Client: A tyrosine on one of the target's helices, flanked by glutamates, marks the site this nanobody is modelled against. The target is a WecB/TagA/CpsF family glycosyltransferase from Clostridia.

Target: MNDKISVLDIDIDNYTAKEAMKETVRYLESDPVNVVELVTVDGLMQMDEVPELKDDIRKFDLVLAGDKTILEAADITDRRTIQETEGHVFMKMFFRYIHKNHKRVYLLVESEEEGEHLYNYLEHSYSGSQIVGLAKVSAQNRADDMLVNAINGGEVDCVISILSSPLQEEFIAKNRGILNTRIWMGLGKGILPVGRPGFGQGRITQFLLKRIFKKEIEKRKRDMSEALVSAK

Starting nanobody: QGQLVESGGGLVQPGGSLRLSCADAGSTTKSIFQAWYRQAPGKERELVARIRSSGTTNYADFVKGRFTISRDNAKSTLYLQMNSLKPEDTAMYYCARLAFEGIFPIRYWGQGTRVTVSA

In silico complex, binder last:
């Protein structure tokens, strides 16, 4: 296992795309639910508002940066790592693998529009994968038991979710122990080219969000420095 | 069901053409896809053509460029243009839509329209 970096008290695995894909292939060949999550800036900030969830996220098998701003916040300067994150190299390798190996996939989305776009994206670009199910999840109408039963009945190799944080992480943490799938790929919002990142989130909103995130990171770095000086 | 209404079927000679229509009272912009299926006597229902919300189309191998699926969103109508018809194309043709009903997608079916290609 490579070194982990900590951003907003979330441990992120510092893997190249090849290293991450090697672990992911191992997960697809094992029985336990293995959780792979790509995190965004928005996802990290939402998870930071739910402290109890952070303990559950520490139990995820692989947590990768989905945005270079996260790598910058952790002072990662390696050009290959940054380029692979910007190019979504790991995600493309994963989708190519499920396409070539005809993996059975269950899709989780938050809206009908997202379901339409994700279904059609995979059918168009990765038609070798077998979409065996699709369902909507919302914080207001979870229907967890129905979803678990549908997934468990489908001989699902991987669940792919594009759910907002903290809903995605809460659903995974609650249900991973009873799910009968080999891997959960949690992609969140804004990583796939399906649908626009969170409808109503324009370039200005993303800019402001990243600015707020960077300010919070700098504040935490300053507070840690002050604590170390006081402990002397 | 009940809100998909096919029309345009009929009797046609081999080599002829027909245009099937499907009026869909439901919004086509919220469907995952719309499709035409057919069922010949004694056979299973099979996909003929599919159109996604993006406009991307897929055809069964037996179509081989003879049929064209299209959609008019303003009229909420799905079409199947059928050219170079063969006796093997004789079947009941069904319009279908895949759309969410609650948390799961449901396939909706029309009542069908009969196409007969007589030798």
């Amino acid at each position: 296992m490579n070194d982990k970096i900590s951003v907003l008290d979330i441990d992120i695995d510092n893997y190249t795309a090849k290293e991450a894909m090697k672990e992911t292939v191992r997960y697809l060949e094992s029985d336990p639910v293995n959780v792979v999550e790509l995190v965004t800036v928005d996802g990290l900030m939402q998870m930071d508002e739910v402290p109890e969830l952070k303990d559950d996220i520490r139990k995820f098998d692989l947590v990768l940066a989905g945005d270079k701003t996260i790598l910058e916040a952790a002072d990662i300067t390696d050009r290959r790592t940054i380029q692979e994150t910007e190019g979504h190299v790991f995600m493309k390798m994963f989708f190519r693998y499920i396409h070539k190996n005809h993996k059975r996939v269950y899709l989780l989305v938050e809206s009908e529009e997202e379901g339409e776009h994700l279904y059609n994206y995979l059918e168009h670009s990765y038609s070798g994968s077998q979409i065996v199910g699709l369902a909507k999840v919302s914080a207001q109408n979870r229907a967890d038991d129905m979803l678990v039963n549908a997934i468990n009945g489908g001989e699902v190799d991987c669940v792919i979710s594009i759910l907002s944080s903290p809903l995605q992480e809460e659903f995974i943490a609650k249900n991973r122990g009873i799910l009968n799938t080999r891997i959960w790929m949690g992609l969140g919002k804004g990583i796939l080219p399906v649908g626009r990142p969170g409808f109503g989130q324009g370039r200005i909103t993303q800019f402001l969000l990243k600015r707020i995130f960077k300010k919070e990171i700098e504040k935490r770095k300053r507070d840690m420095s002050e604590a170390l000086v006081s402990a002397k | 069901q009940g809100q998909l209404v096919e029309s345009g079927g009929g009797l046609v000679q081999p080599g002829g053409s027909l245009r099937l229509s499907c009026a869909d009272a439901g919004s086509t912009t919220k469907s995952i896809f719309q499709a035409w299926y057919r069922q010949a006597p004694g056979k299973e229902r099979e996909l003929v053509a599919r159109i996604r919300s993006s406009g991307t189309t897929n055809y069964a191998d037996f179509v081989k460029g003879r049929f064209t699926i299209s959609r008019d969103n303003a009229k909420s109508t799905l079409y199947l243009q059928m050219n170079s018809l063969k006796p093997e194309d004789t079947a009941m043709y069904y319009c279908a839509r895949l759309a969410f009903e609650g948390i799961f997608p449901i396939r909706y079916w029309g009542q069908g329209t009969r196409v007969t290609v007589s030798a």

Consultant: Nothing here is measured; the structures and all effects on binding are a model's predictions. Numbering runs sequentially along each chain, with no antibody scheme. Your tyrosine is Tyr119, whose helix also carries Glu112, Glu116, Asn120 and Glu123. The binder's CDR1 and CDR2 meet that helix, while CDR3 also reaches the target's Leu134 to Lys136 strand and a greasy patch of Met146, Leu147 and Ala150.

Client: Does Gly102Tyr, in the binder's CDR3, improve affinity?

Consultant: No, predicted affinity drops. Gly102 hydrogen-bonds through its backbone to target Lys136, and the mutant has no reliable pose. The loop may need glycine's small size or flexibility. The start remains the current lead.

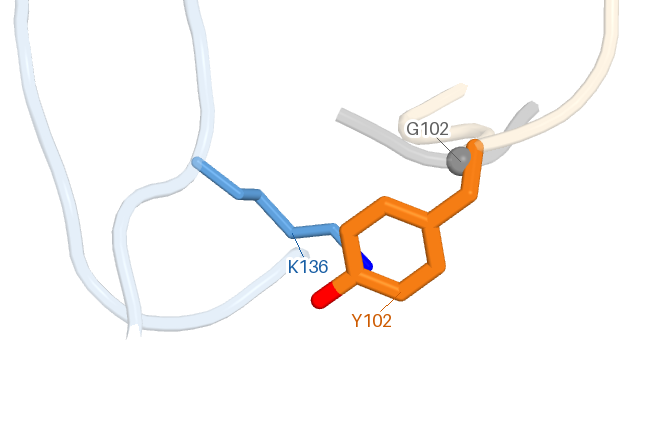
Gly102Tyr laid onto the earlier pose near Lys136, with the old residue gray, the new one orange and the target's residues blue. Throughout, dashed lines are the polar contacts of just the one model drawn; only those that persist from model to model count as bonds in the text.

Client: Tell me what Ile32Phe does to affinity.

Consultant: Lowers it, by prediction. Ile32 in CDR1 rests against target Tyr119. The mutant cannot be placed with confidence, so crowding by the larger ring is only a guess.

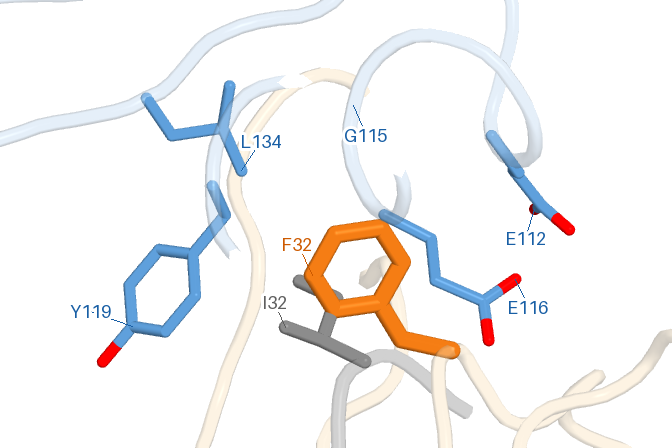
Ile32Phe with target Glu112, Glu116 and Tyr119.

Client: Is binding lower or higher after Pro105Leu?

Consultant: Much higher in the model, and this becomes the current lead. Pro105 in CDR3 touches target Leu134. Leucine keeps that contact, reaches Tyr119 and forms a backbone-to-backbone hydrogen bond with Leu134. Proline has no amide hydrogen, so replacing it plausibly lets the loop pair with the target strand. Elsewhere in the binder, Arg107 gains a hydrogen bond to Tyr119, Arg52 loses its salt bridge to Glu123, and Phe100 gives up some packing.

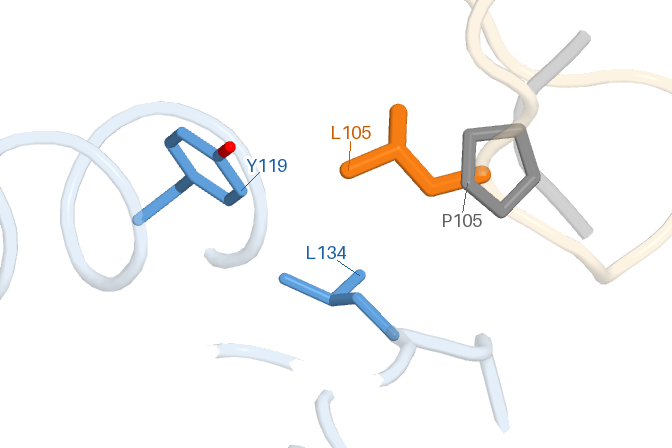
Pro105Leu with target Tyr119 and Leu134.

Client: After Ser53Thr/Phe100Met/Leu105Val, does binding go down?

Consultant: Yes, predicted binding falls sharply. In the current lead, Ser53 hydrogen-bonds to target Glu116, while Phe100 and Leu105 both lie against Leu134. The mutant yields no trustworthy pose, and no single edit can be blamed.

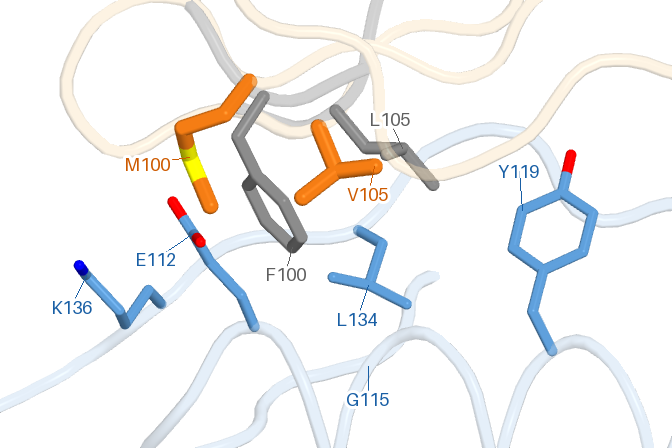
Phe100Met/Leu105Val with target Glu112, Tyr119, Leu134 and Lys136.

Client: What happens to binding in the Arg52Gln mutant?

Consultant: It is predicted to stay put. Arg52 in CDR2 leans on target Asn120. Glutamine does too and adds a hydrogen bond, perhaps merely replacing one to water. The edit is not kept.

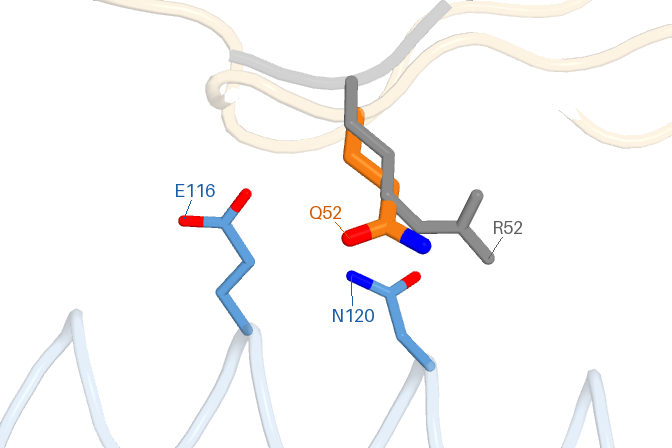
Arg52Gln with target Glu116 and Asn120.

Client: Does Phe100Ile improve affinity?

Consultant: No, computed affinity drops. The CDR3 ring spans target Glu112, Leu134 and Lys136, whereas isoleucine reaches only Glu112. Binder Leu105 also loses Tyr119, and Arg52 loses Asn120. New polar contacts from binder Lys30 and Tyr37 apparently cannot compensate, suggesting that the ring's reach from helix to strand matters.

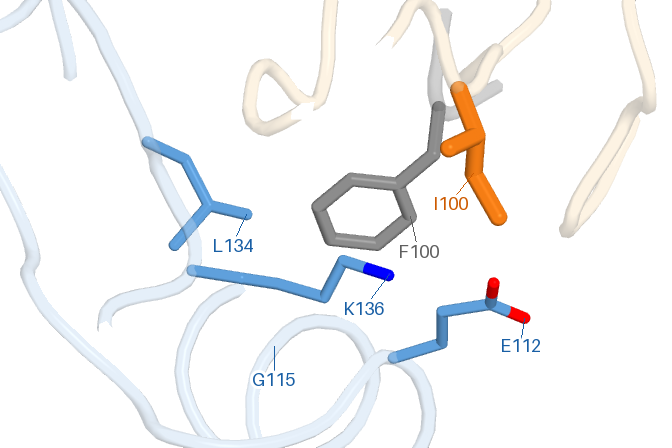
Phe100Ile with target Glu112, Leu134 and Lys136.

Client: What does Arg52Tyr do to affinity?

Consultant: Leaves it about unchanged in the model. Tyrosine keeps the contact with target Asn120, hydrogen-bonds to it and touches Glu116 too. The extra contacts bring no evident gain, so the current lead stands.

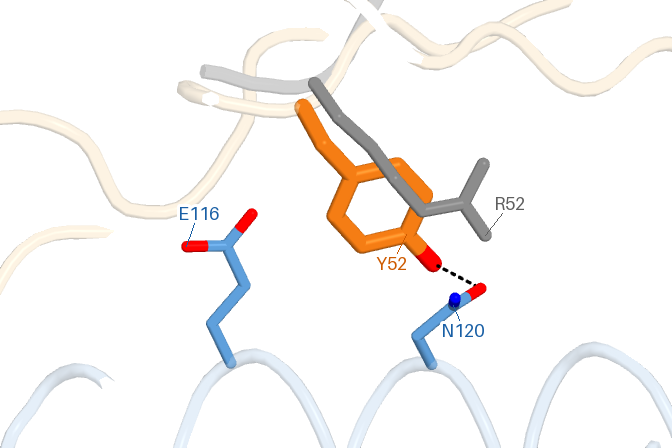
Arg52Tyr with target Glu116 and Asn120.

Client: Is binding lower or higher after Lys30Tyr/Arg50Lys/Phe104Tyr?

Consultant: Neither; the prediction is essentially the same. Lys30 in CDR1 only grazes target Glu112, while Tyr30 lies against it and hydrogen-bonds to Glu116. Lys50 preserves CDR2's salt bridge to target Glu123. Tyr104 keeps the CDR3 ring's packing and adds a hydrogen bond to the backbone of target Met146. The set is tolerated but not carried forward.

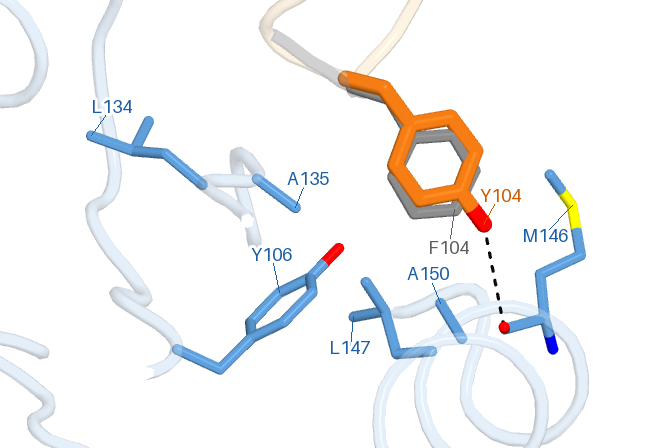
Phe104Tyr with target Ala135, Met146 and Ala150.

Client: Does binding go down with Arg50Ile/Leu98Gln/Phe100Tyr?

Consultant: Yes, the predicted loss is large. Ile50 gives up the salt bridge to target Glu123. Gln98 in CDR3 touches Tyr119 as leucine does and adds a hydrogen bond, and Tyr100 keeps phenylalanine's partners. Burying new polar groups may be costly, but the edits cannot be separated.

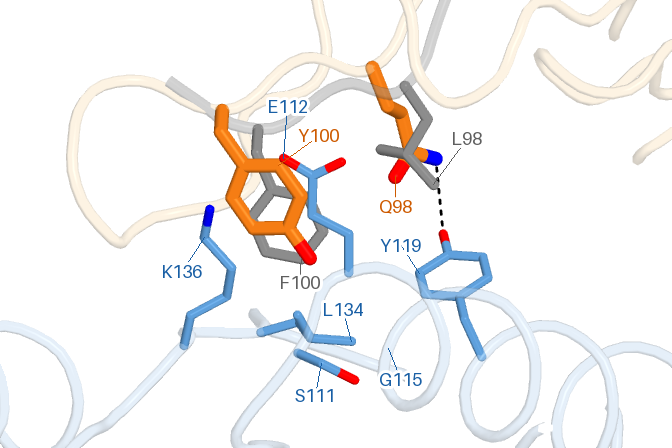
Leu98Gln/Phe100Tyr with target Glu112, Tyr119, Leu134 and Lys136.

Client: What happens with Lys30Arg?

Consultant: Binding is expected to stay level. Arginine turns a glancing contact with target Glu112 into a salt bridge, but such pairs often add little when exposed to water. Lys30 stays.

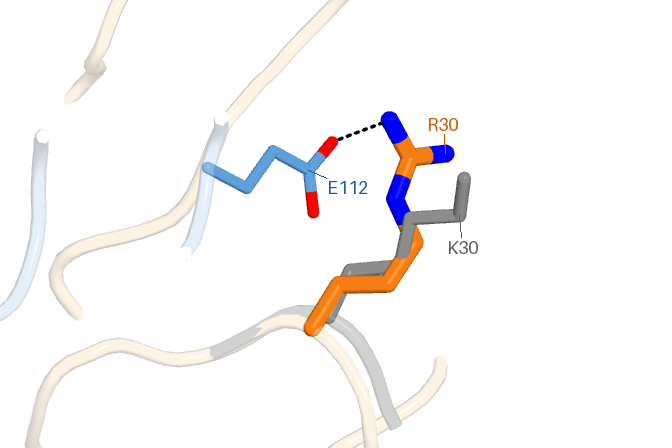
Lys30Arg with target Glu112.

Client: Does Arg50His improve affinity?

Consultant: No, modelled affinity is steady. Histidine loses the salt bridge to target Glu123 and finds no lasting partner, which suggests the bridge is dispensable. The current lead is unchanged.

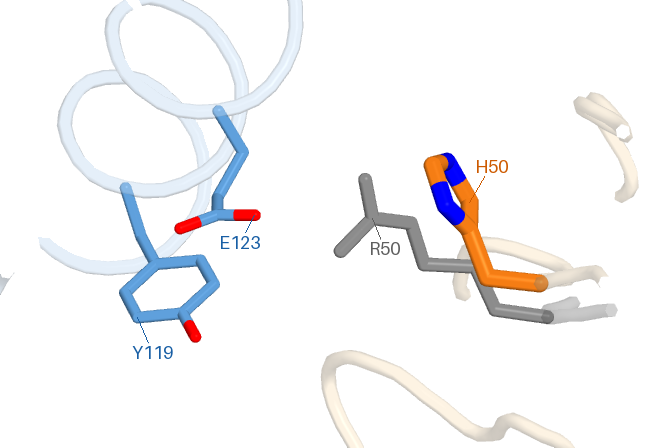
Arg50His with target Tyr119 and Glu123.

Client: Tell me what Ile32Arg/Ser53Lys/Leu98Tyr does to affinity.

Consultant: Lowers it greatly, by prediction. In the current lead, Ile32 and Ser53 meet target Glu116, and Leu98 sits against Tyr119. The mutant has no dependable pose. Positive charges might seem suited to this acidic helix, but all three side chains grow and together may not fit.

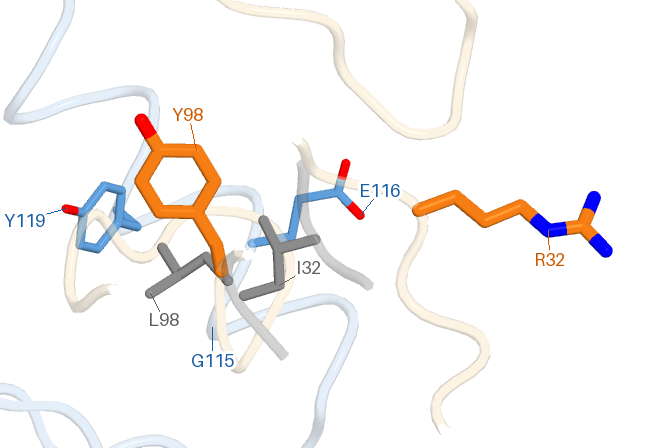
Ile32Arg/Leu98Tyr laid onto the earlier pose, with target Gly115, Glu116 and Tyr119.

Client: Is binding lower or higher after Arg50Asn/Ser53Asn/Leu105Tyr?

Consultant: Lower, in the model. Asn50 trades the salt bridge with target Glu123 for a hydrogen bond to Asn120, Asn53 loses serine's bond to Glu116, and Tyr105 keeps leucine's packing and backbone pairing. The lost serine bond or tyrosine's bulk could be responsible; neither is isolated.

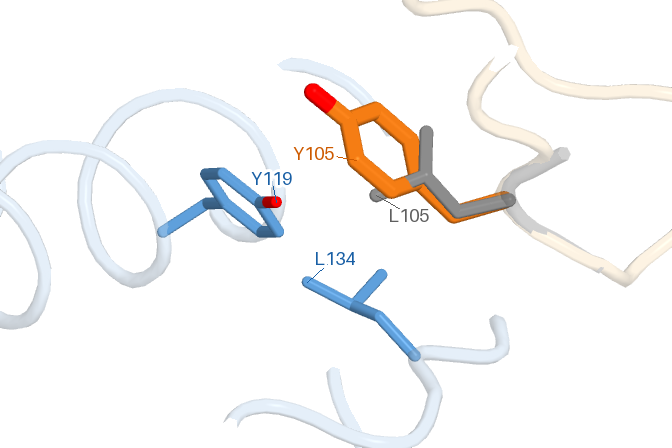
Leu105Tyr with target Tyr119 and Leu134.

Client: After Ile32Val/Arg52Ser/Phe104Asn, does binding go down?

Consultant: Yes, computed binding drops steeply. Val32 still touches target Glu116, and Ser52 shifts from Asn120 to Glu116. Asn104 hydrogen-bonds to target Tyr106 but abandons the ring's contacts with Ala135, Met146 and Ala150. Uncovering that patch is a plausible cause, though the other edits may contribute.

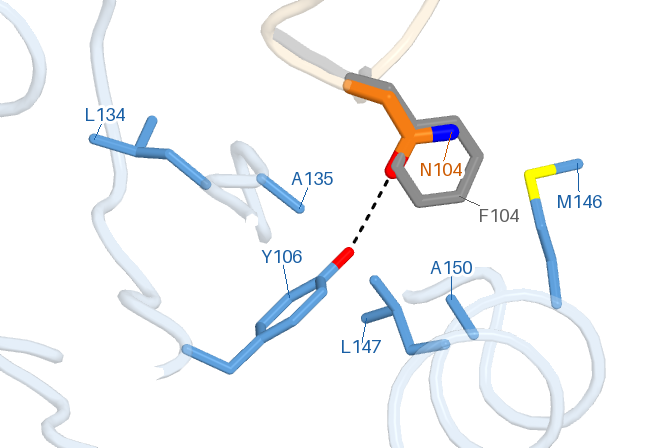
Phe104Asn with target Tyr106, Ala135, Met146 and Ala150.

Client: What happens in the Phe33Asn/Arg52Thr/Ile103Gln mutant?

Consultant: Predicted binding goes up, and all three edits enter the current lead. Asn33 in CDR1 only brushes target Tyr119, where phenylalanine rests against it, and Thr52 scarcely reaches Asn120. Gln103 in CDR3 gives up isoleucine's contact with Leu147 but keeps the backbone pairing with Lys136, adding packing and another hydrogen bond to that backbone. Binder Gly102 also bonds to Lys136, while Phe104 loses Ala150. A firmer hold on the strand may outweigh the losses, but no edit earns sole credit.

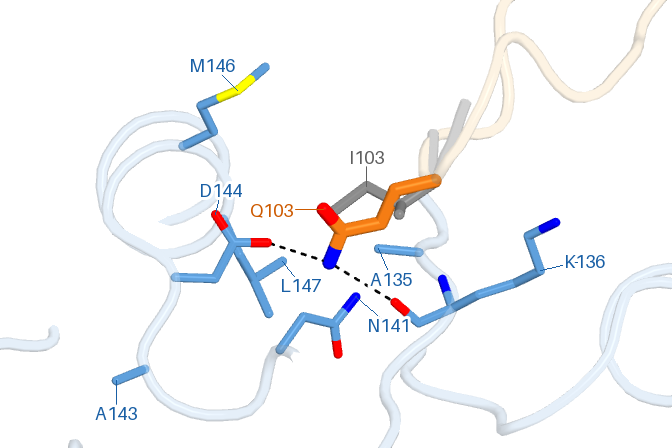
Ile103Gln with target Lys136, Asp144 and Leu147.

Client: Does Asn33Glu improve affinity?

Consultant: Yes, predicted affinity improves, making this the current lead. Where asparagine hardly meets target Tyr119, glutamate lies against it and forms a hydrogen bond, although binder Leu105 loses touch with that ring. The longer side chain probably brings an acceptor within reach of the hydroxyl, despite the helix's negative charge.

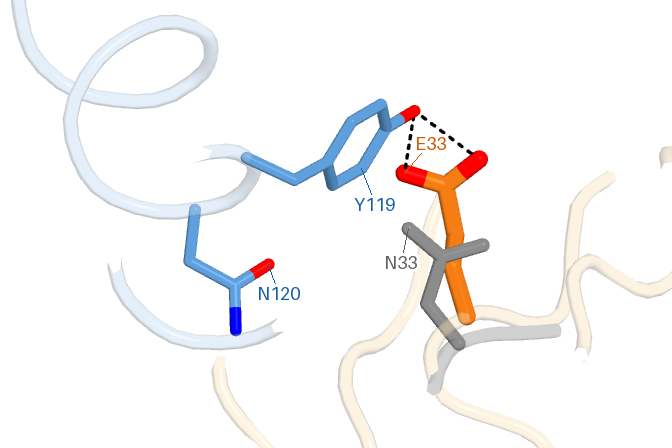
Asn33Glu with target Tyr119 and Asn120.

Client: What does Gln103Pro do to affinity?

Consultant: Leaves it about the same in the model, so glutamine stays. Proline keeps the backbone pairing with target Lys136 but loses glutamine's other contacts there and its hydrogen bond to Asp144. Binder Gly102's bond also goes, while Ile32 gains contact with Tyr119. The pairing presumably uses this position's carbonyl, which proline retains, and may matter more than the side chain.

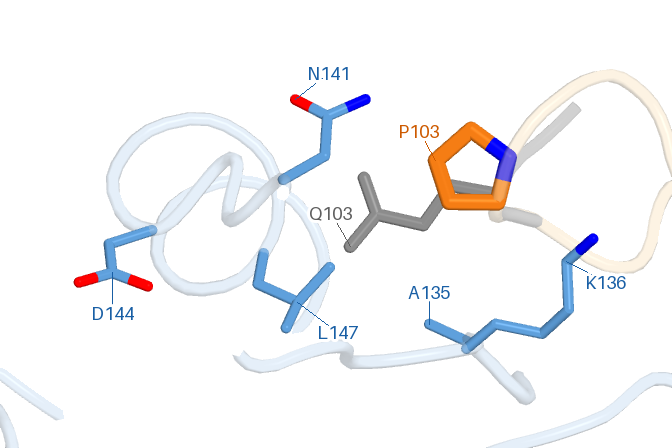
Gln103Pro with target Lys136, Asp144 and Leu147.

Client: Which design comes out best overall?

Consultant: The one carrying Phe33Glu/Arg52Thr/Ile103Gln/Pro105Leu relative to the start. It is predicted to bind far better, with a confidently modelled interface.

Final nanobody: QGQLVESGGGLVQPGGSLRLSCADAGSTTKSIEQAWYRQAPGKERELVARITSSGTTNYADFVKGRFTISRDNAKSTLYLQMNSLKPEDTAMYYCARLAFEGQFLIRYWGQGTRVTVSA

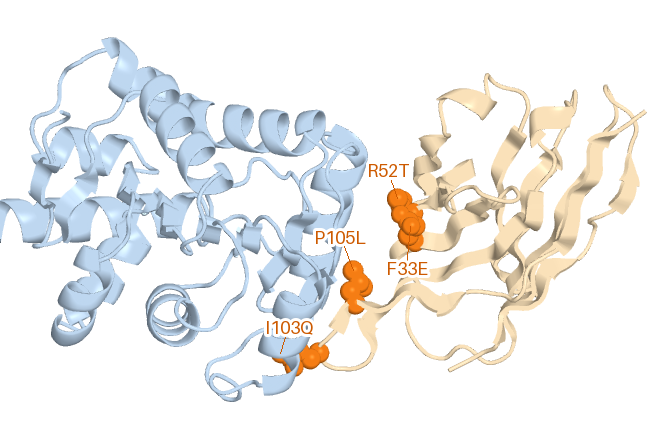
The whole final complex, with the target pale blue, the binder pale orange and the side chains that differ from the start as orange spheres.

Client: What does this target want from a binder?

Consultant: The predictions favor a CDR3 whose backbone pairs with the target strand at Leu134 and Lys136. The clearest gain comes from leucine in place of proline at binder position 105. Around it, they favor phenylalanine at 100 to span helix and strand, glycine at 102, and probably an aromatic ring at 104 over target Ala135 and Met146. Target Tyr119 is best met by hydrogen bonds from binder Glu33 and Arg107, with Leu98 alongside, while Ile32 and Ser53 attend to target Glu116.

Binder positions 30, 50, 52 and 103 tolerate some variety, and extra salt bridges or hydrogen bonds there need not help. The predictions argue against bulky rings at 32 or 102 and against shrinking 100. Less certainly, since the evidence comes from combined edits, they also disfavor enlarging 53 or putting a small polar residue at 104.